Client: The target is a DUF4157 domain-containing protein from Actinomycetota: MGVERRGDHWVWVGGPVAPGAAATTLGPLILVRRGSAQDRLLMRHEDEHVRQWRMLGVLGFLYRYLGAYVAWRLRRYPHWAAYRRIPLEIQAEWAARRGL

The starting nanobody, numbered sequentially, is: QVQLVESGGGLVQAGGTLKLSCAASGSISSLQLMAWYRQAPGKQRELVASINGGGSAVYADSVKGRFTISKDNAENTLYLRMNSLKPEDTAVYYCKAYLTGFFNLFSYWGQGTQVTVSS

Co-folded model of the target and the binder:
Amino acid sequence: MGVERRGDHWVWVGGPVAPGAAATTLGPLILVRRGSAQDRLLMRHEDEHVRQWRMLGVLGFLYRYLGAYVAWRLRRYPHWAAYRRIPLEIQAEWAARRGL
Amino acid sequence: QVQLVESGGGLVQAGGTLKLSCAASGSISSLQLMAWYRQAPGKQRELVASINGGGSAVYADSVKGRFTISKDNAENTLYLRMNSLKPEDTAVYYCKAYLTGFFNLFSYWGQGTQVTVSS
């Protein structure tokens, strides 16, 4: 319980996640529901977002994340389809599954 | 909210084949990754296979070459074809779906379907 350092970032098992969410990542901090902390796919996905944030910085991450989302929405993709096509999310999914 | 319902489990002799289905409903338009897990009696739930929206599949070593994960995007249904079943594959099989939002990850479990492989 409580916030723990894990390598180059922090994890708060049992921390306040967004309503309905299994995990919420805020920069170098991962908030995860207790029942989800053992889910390797989930945790590796969030770890990649931390890495992306560190490499790009707050503004760089947000620009690439939201820029991609907006670009897809301007191509008339619905909300969820735009979300799935964000390169940073695609990279996080791939990172989560690599080496399983 | 996403609801997942598994079906297709049952009793089968070793060496046999089963095909599991997982029907997804609710707010399913943004599911990014779906997976099959299994839990044998007295053991922790383990990942069996996962498939992304583009059809890229990844398998646990214990099932590679025997199990095939697939999905039908038109029907929003996830499948697991299990060939060459062994008694060690006996477990409750669960479907899990993952959805990402801004800064958040959501996950949803199905109720599970029993697979029993007799020797």
């Amino acid at each position: 319980m409580g916030v723990e350092r894990r390598g180059d970032h922090w994890v708060w098992v049992g921390g306040p996640v967004a309503p309905g969410a299994a995990a919420t990542t805020l920069g170098p901090l991962i908030l995860v529901r207790r029942g989800s902390a053992q889910d390797r796919l989930l945790m590796r996905h969030e770890d990649e977002h931390v890495r992306q944030w560190r490499m790009l910085g707050v503004l760089g991450f947000l620009y690439r994340y939201l820029g991609a989302y907006v670009a897809w929405r301007l191509r008339r993709y619905p909300h969820w389809a735009a979300y799935r096509r964000i390169p940073l999310e695609i990279q996080a999914e791939w990172a989560a599954r690599r080496g399983l | 909210q996403v609801q997942l319902v598994e079906s297709g489990g049952g009793l089968v002799q070793a060496g046999g084949t089963l095909k599991l289905s997982c029907a997804a409903s609710g707010s399913i338009s943004s599911l990014q990754l779906m997976a099959w897990y299994r839990q044998a009696p007295g053991k922790q739930r383990e990942l069996v296979a996962s498939i992304n929206g583009g059809g890229s599949a990844v398998y646990a070593d214990s099932v590679k070459g025997r199990f095939t994960i697939s999905k039908d995007n038109a029907e929003n249904t996830l499948y697991l074809r299990m060939n060459s079943l062994k008694p060690e594959d006996t477990a409750v099989y669960y479907c899990k779906a993952y959805l990402t939002g801004f800064f958040n990850l959501f996950s949803y479990w199905g109720q599970g379907t029993q697979v029993t492989v007799s020797s």

Consultant: Every structure and binding change here comes from computation, not from observation.

Client: In the first round, would mutating the binder's Ser29 to Asp make predicted binding weaker or stronger?

Consultant: Probably neither; the predictions are roughly equal. Ser29, in CDR1, hydrogen-bonds to the target's Trp80 and rests against it, while Asp only grazes Trp80 and Arg84. The starting sequence remains the working design.

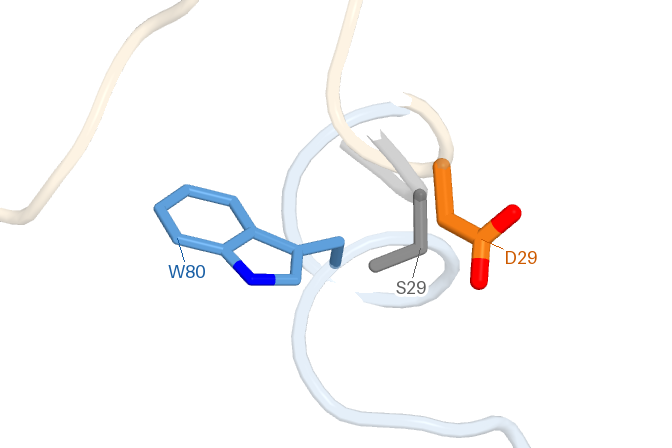
Ser29 to Asp beside Trp80, with the old side chain gray, the new one orange and the target blue. These views use one predicted model apiece and draw its polar contacts as dashes; only those that persist from model to model count as bonds in the text.

Client: Is binding preserved with Asn52 to Ser, in CDR2?

Consultant: No, predicted binding is reduced. Asn52 hydrogen-bonds to the target's Glu93 and lies against Glu93 and Arg97. Serine hardly reaches either, so it is probably too short for that bond. Asn52 stays.

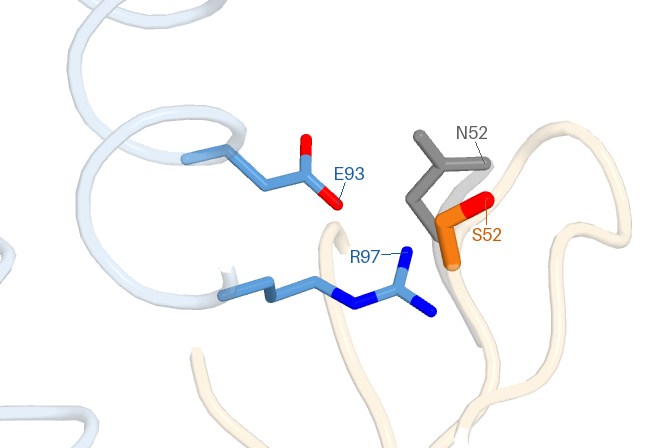
Asn52 to Ser, with the target's Glu93 and Arg97.

Client: Would you keep or drop Leu33 to Thr, in CDR1?

Consultant: Drop it; predicted binding suffers badly. Leu33 leans on the target's Glu93 and Arg97, whose long side chains offer nonpolar surface. The threonine variant cannot be placed reliably, so I can only infer that a smaller, more polar residue covers that surface poorly.

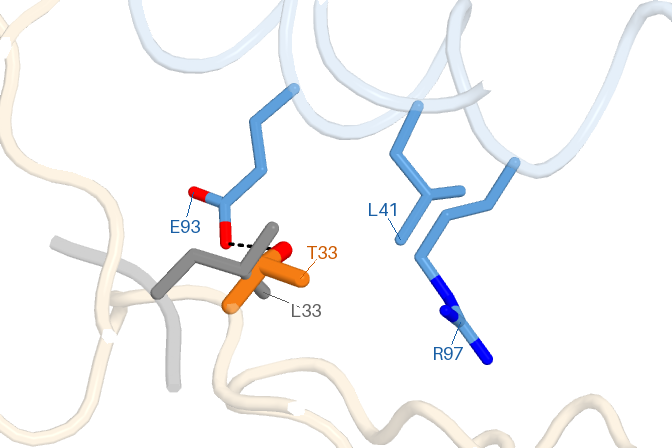
Leu33 to Thr, with the target's Leu41, Glu93 and Arg97.

Client: Does binding rise after Ser30 to Glu, also in CDR1?

Consultant: Yes, it is predicted to rise sharply. Both residues sit against the target's Trp80, so the local contact explains little. Elsewhere, the binder's Leu99 gains contact with Trp80 and its Phe102 with the target's Leu62, suggesting a broader resettling. Glu30 joins the working design.

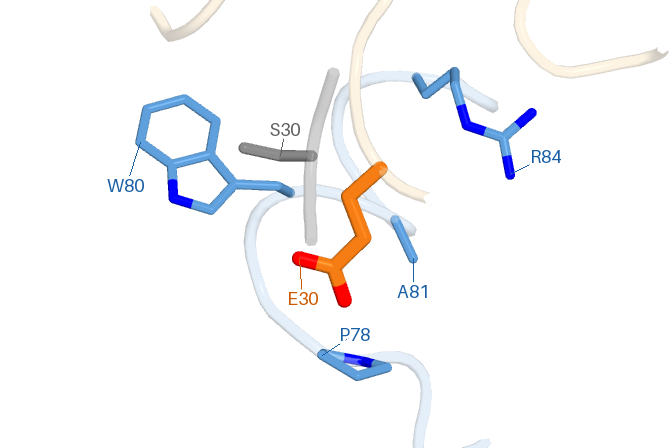
Ser30 to Glu, with the target's Pro78, Trp80, Ala81 and Arg84.

Client: How would the binder fare with its neighbor Leu31 changed to Asp?

Consultant: Likely far worse than the working design. Leu31 only brushes the target's Arg84, whereas Asp contacts it and forms a salt bridge with Arg85. However, Glu30 leaves Trp80, and the binder's Ser29 and Gln32 lose hydrogen bonds. Despite added contacts at its Phe103, the rearrangement seems too costly, so Leu31 stays.

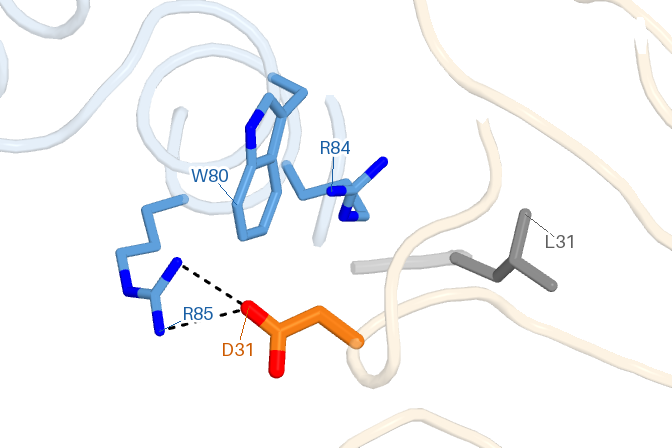
Leu31 to Asp, with the old binder laid onto the new pose, near the target's Trp80, Arg84 and Arg85.

Client: With Glu30 in place, does Ser29 to Asp weaken or strengthen the grip?

Consultant: It strengthens the predicted grip. In this background, Ser29 makes a backbone hydrogen bond to the target's Arg84. Asp keeps it and adds salt bridges to Arg84 and Arg85. The same mutation made no clear difference earlier, so Glu30 apparently positions the loop to use the charge. Asp29 is carried forward.

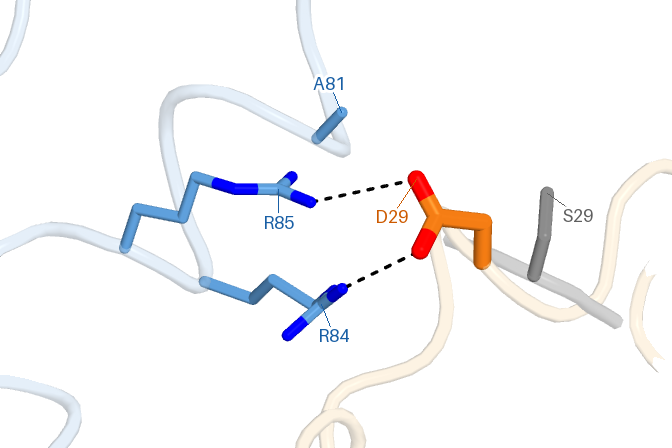
Ser29 to Asp, with the target's Ala81, Arg84 and Arg85.

Client: With Leu99 to Arg, in CDR3, is predicted binding weaker or stronger than in the working design?

Consultant: It is predicted to be much weaker. Leu99 lies against the target's Trp80, which arginine scarcely meets, and Asp29 loses its salt bridges. A positive charge may be unwelcome near this arginine-rich part of the target. Leu99 stays.

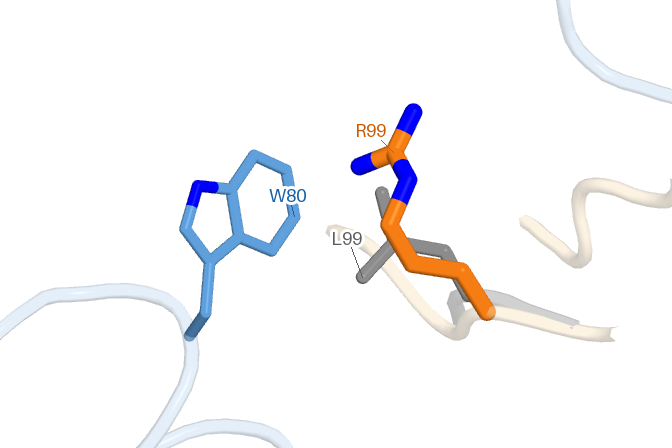
Leu99 to Arg, with the target's Trp80.

Client: Is binding preserved with Gln32 to Ser, in CDR1?

Consultant: No, it is greatly reduced in the prediction. Gln32 reaches the target's His45 and Glu93 and hydrogen-bonds to the backbone of Glu89. Serine merely skims Arg84, and the binder's Asn52 also loses its bond to Glu93. Glutamine's length seems necessary, and it stays.

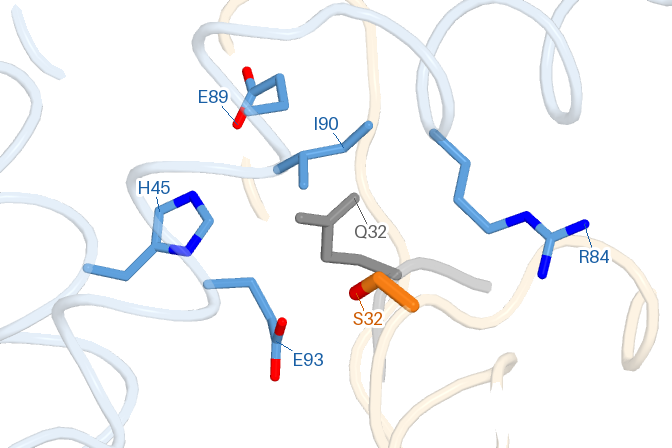
Gln32 to Ser, with the target's His45, Arg84, Glu89 and Glu93.

Client: Would you keep or drop Leu33 to Tyr?

Consultant: Drop it; computed binding suffers heavily. Leu33 now touches the target's Leu41, Glu93 and Arg97. Tyrosine adds a hydrogen bond to His45 but gives up Arg97, while the binder's Gln32 loses His45. Taken with threonine, this suggests the site suits a medium-sized nonpolar side chain.

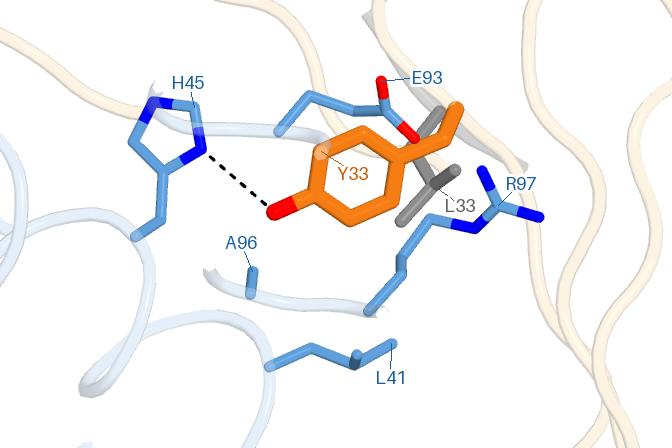
Leu33 to Tyr, with the target's Leu41, His45, Glu93 and Arg97.

Client: Does binding rise after Thr100 to Pro, in CDR3?

Consultant: No, it is predicted to fall steeply. Thr100 contacts the target's His45 and hydrogen-bonds to Glu89. Proline touches Tyr83 instead, and Gln32 also loses its hold on His45 and Glu89. Proline has no hydrogen-bond donor and restricts the backbone, and either could matter. Thr100 stays.

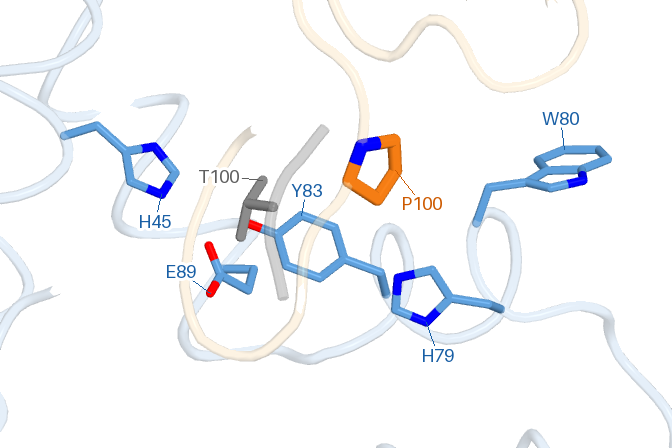
Thr100 to Pro, with the target's His45, Tyr83 and Glu89.

Client: How would the binder fare with Tyr98 to Ser, in the same loop?

Consultant: Likely much worse, and it is not kept. Tyr98 hydrogen-bonds to the target's Asp39 and lies against Asp39 and Leu41. The variant yields no trustworthy arrangement to inspect, but serine presumably lacks the reach to deliver its hydroxyl, as well as the ring that covers Leu41.

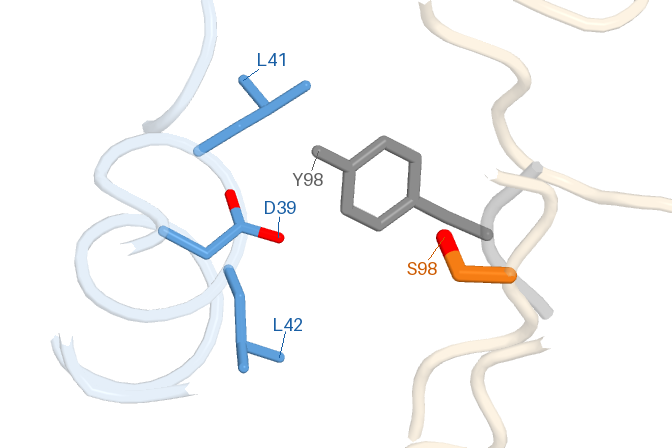
Tyr98 to Ser, with the target's Asp39, Leu41 and Leu42.

Client: Does Phe106 to Leu, also in CDR3, weaken or strengthen the grip?

Consultant: It greatly weakens the predicted grip. Phe106 rests on the target's Gly20, Ala21 and Trp80. With leucine, the binder's placement is uncertain. A broad, flat ring plausibly suits the exposed backbone and tryptophan better than a branched chain does, so Phe106 stays.

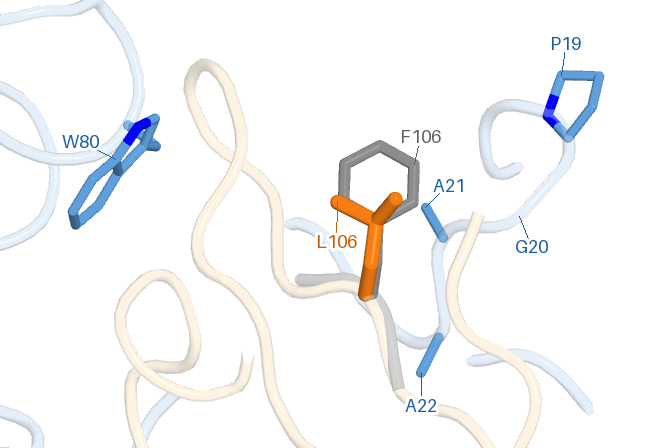
Phe106 to Leu, with the target's Gly20, Ala21 and Trp80.

Client: Would Ser56 to Ala, in CDR2, make predicted binding weaker or stronger?

Consultant: Probably neither; the predictions come out about equal. Both residues make a backbone hydrogen bond to the target's Arg97, so the hydroxyl looks dispensable. Leu33 loses contact with the target's Leu41 at no evident cost. The working design keeps Ser56.

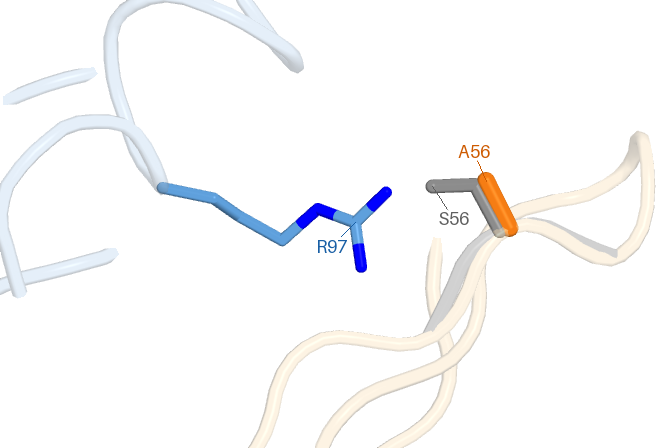
Ser56 to Ala, with the target's Arg97.

Client: Is binding preserved with Ser50 to Tyr, in that same loop?

Consultant: No, predicted binding drops a long way. Ser50 hydrogen-bonds to the target's Arg97, with both side chain and backbone involved. No dependable complex emerges with tyrosine, so crowding by its large ring is only a plausible explanation. Ser50 stays.

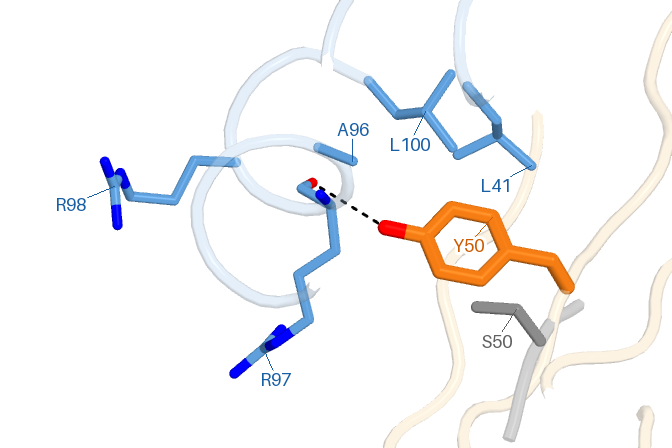
Ser50 to Tyr, with the target's Leu41, Arg97 and Leu100.

Client: Would you keep or drop Asp29 to Trp?

Consultant: Drop it; modelled binding suffers severely. Tryptophan retains the backbone hydrogen bond to the target's Arg84 but cannot form Asp29's salt bridges with Arg84 and Arg85. Serine lacks those too, with a smaller penalty, so bulk may add to the cost of losing the charge.

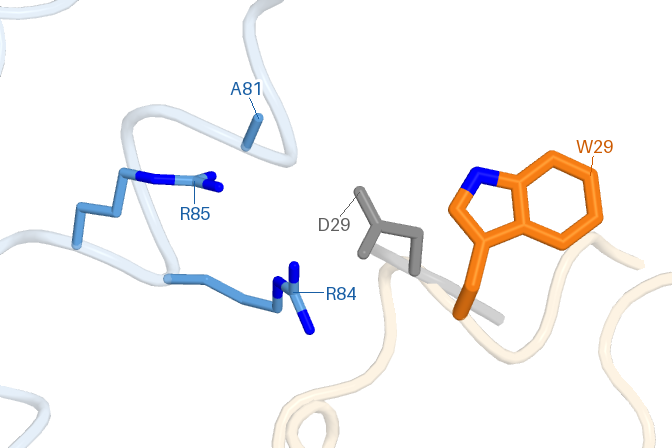
Asp29 to Trp, with the target's Ala81, Arg84 and Arg85.

Client: Does binding rise after Gly101 to Ala, in CDR3?

Consultant: No, the prediction falls sharply. Gly101 makes a backbone hydrogen bond to the target's Tyr65. Alanine instead presses against Trp80 and Tyr83, and Asp29 trades Arg84 and Arg85 for the target's Pro78 and Trp80. Even a methyl group appears enough to shift the fit, so Gly101 stays.

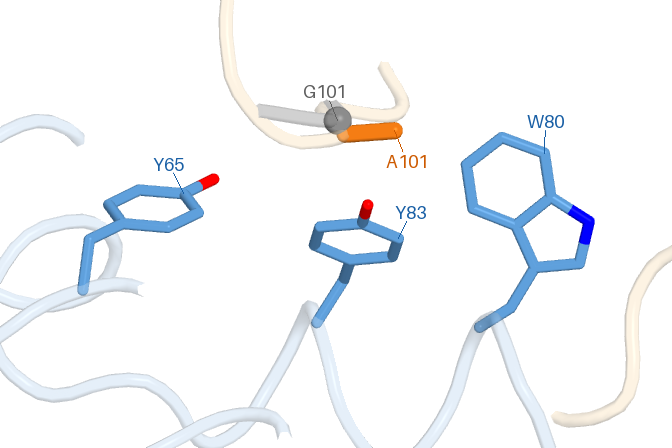
Gly101 to Ala, with the target's Tyr65, Trp80 and Tyr83.

Client: How would the binder fare with Leu105 to Val, further along CDR3?

Consultant: Likely far worse than the working design. Both residues pair backbone to backbone with the target's Ala22 and Ala23 and touch Leu42 and Glu46. The shorter valine misses His45, though, and Asp29's salt bridges disappear. Leucine's extra reach probably helps seat the binder, and it stays.

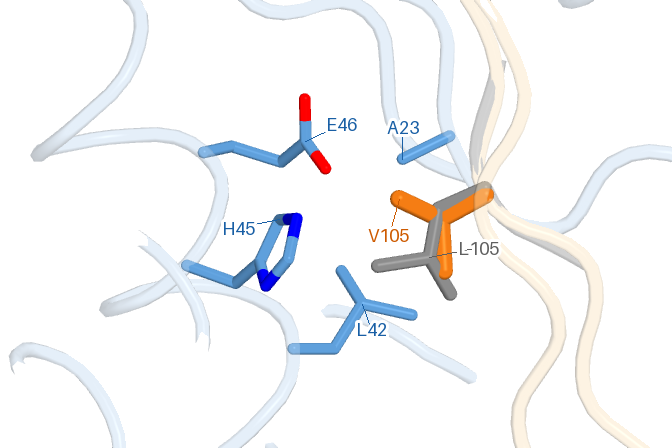
Leu105 to Val, with the target's Ala23, Leu42, His45 and Glu46.

Client: Does Phe102 to Ile, in CDR3, weaken or strengthen the grip?

Consultant: It weakens the predicted grip. Phe102 nestles among the target's Leu62, Tyr65, Leu66 and Tyr83. Isoleucine exchanges Leu62 for Tyr69, and Asp29 again loses its salt bridges. The aromatic ring seems to fit this hydrophobic patch better, so Phe102 stays.

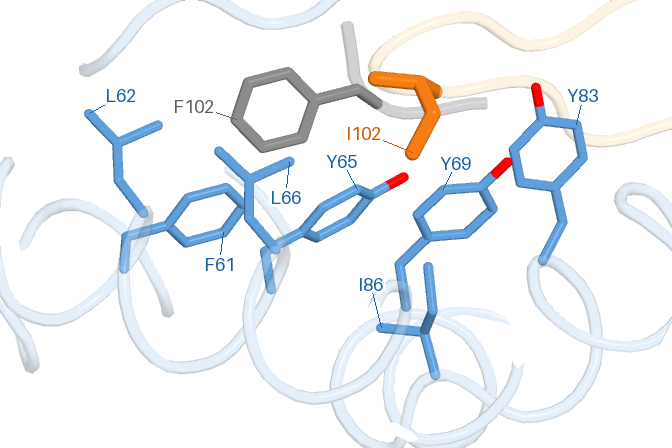
Phe102 to Ile, with the target's Leu62, Tyr65, Leu66, Tyr69 and Tyr83.

Client: Which design is best overall?

Consultant: The one carrying Ser30 to Glu and Ser29 to Asp. It is predicted to bind far better than the start, with a confidently modelled interface: QVQLVESGGGLVQAGGTLKLSCAASGSIDELQLMAWYRQAPGKQRELVASINGGGSAVYADSVKGRFTISKDNAENTLYLRMNSLKPEDTAVYYCKAYLTGFFNLFSYWGQGTQVTVSS

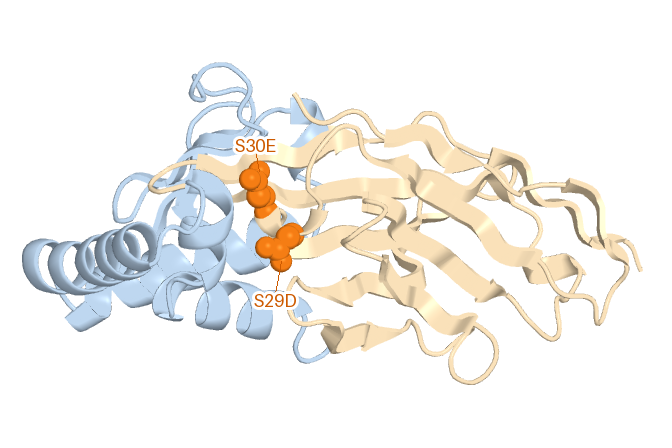
The final complex, with the target pale blue, the binder pale orange and the changed side chains, Asp29 and Glu30, as orange spheres.

Client: What does this target want from a binder?

Consultant: The predictions favor an acidic pair in CDR1: Glu30 against the target's Trp80 and Ala81 and, with that in place, Asp29 facing Arg84 and Arg85. Around the target's His45, Glu89, Glu93 and Arg97, they favor the polar reach of the binder's Gln32 and Asn52, hydrogen bonding from Thr100, a medium nonpolar Leu33 and a small Ser50. Position 56 accepts serine or alanine.

In CDR3, they favor aromatic rings at Tyr98, Phe102 and Phe106, leucines at 99 and 105, and glycine at 101. The backbones of Phe103 and Leu105 pair with the target's strand between Ala22 and Thr25, and Lys96 forms a salt bridge with its Asp39, though no round changes Lys96 or Phe103.

The predictions argue against shortening side chains that reach the target, adding bulk at 29, 33, 50 or 101, and placing aspartate at 31, arginine at 99 or proline at 100. They favor a new salt bridge or hydrogen bond only where the surrounding fit survives.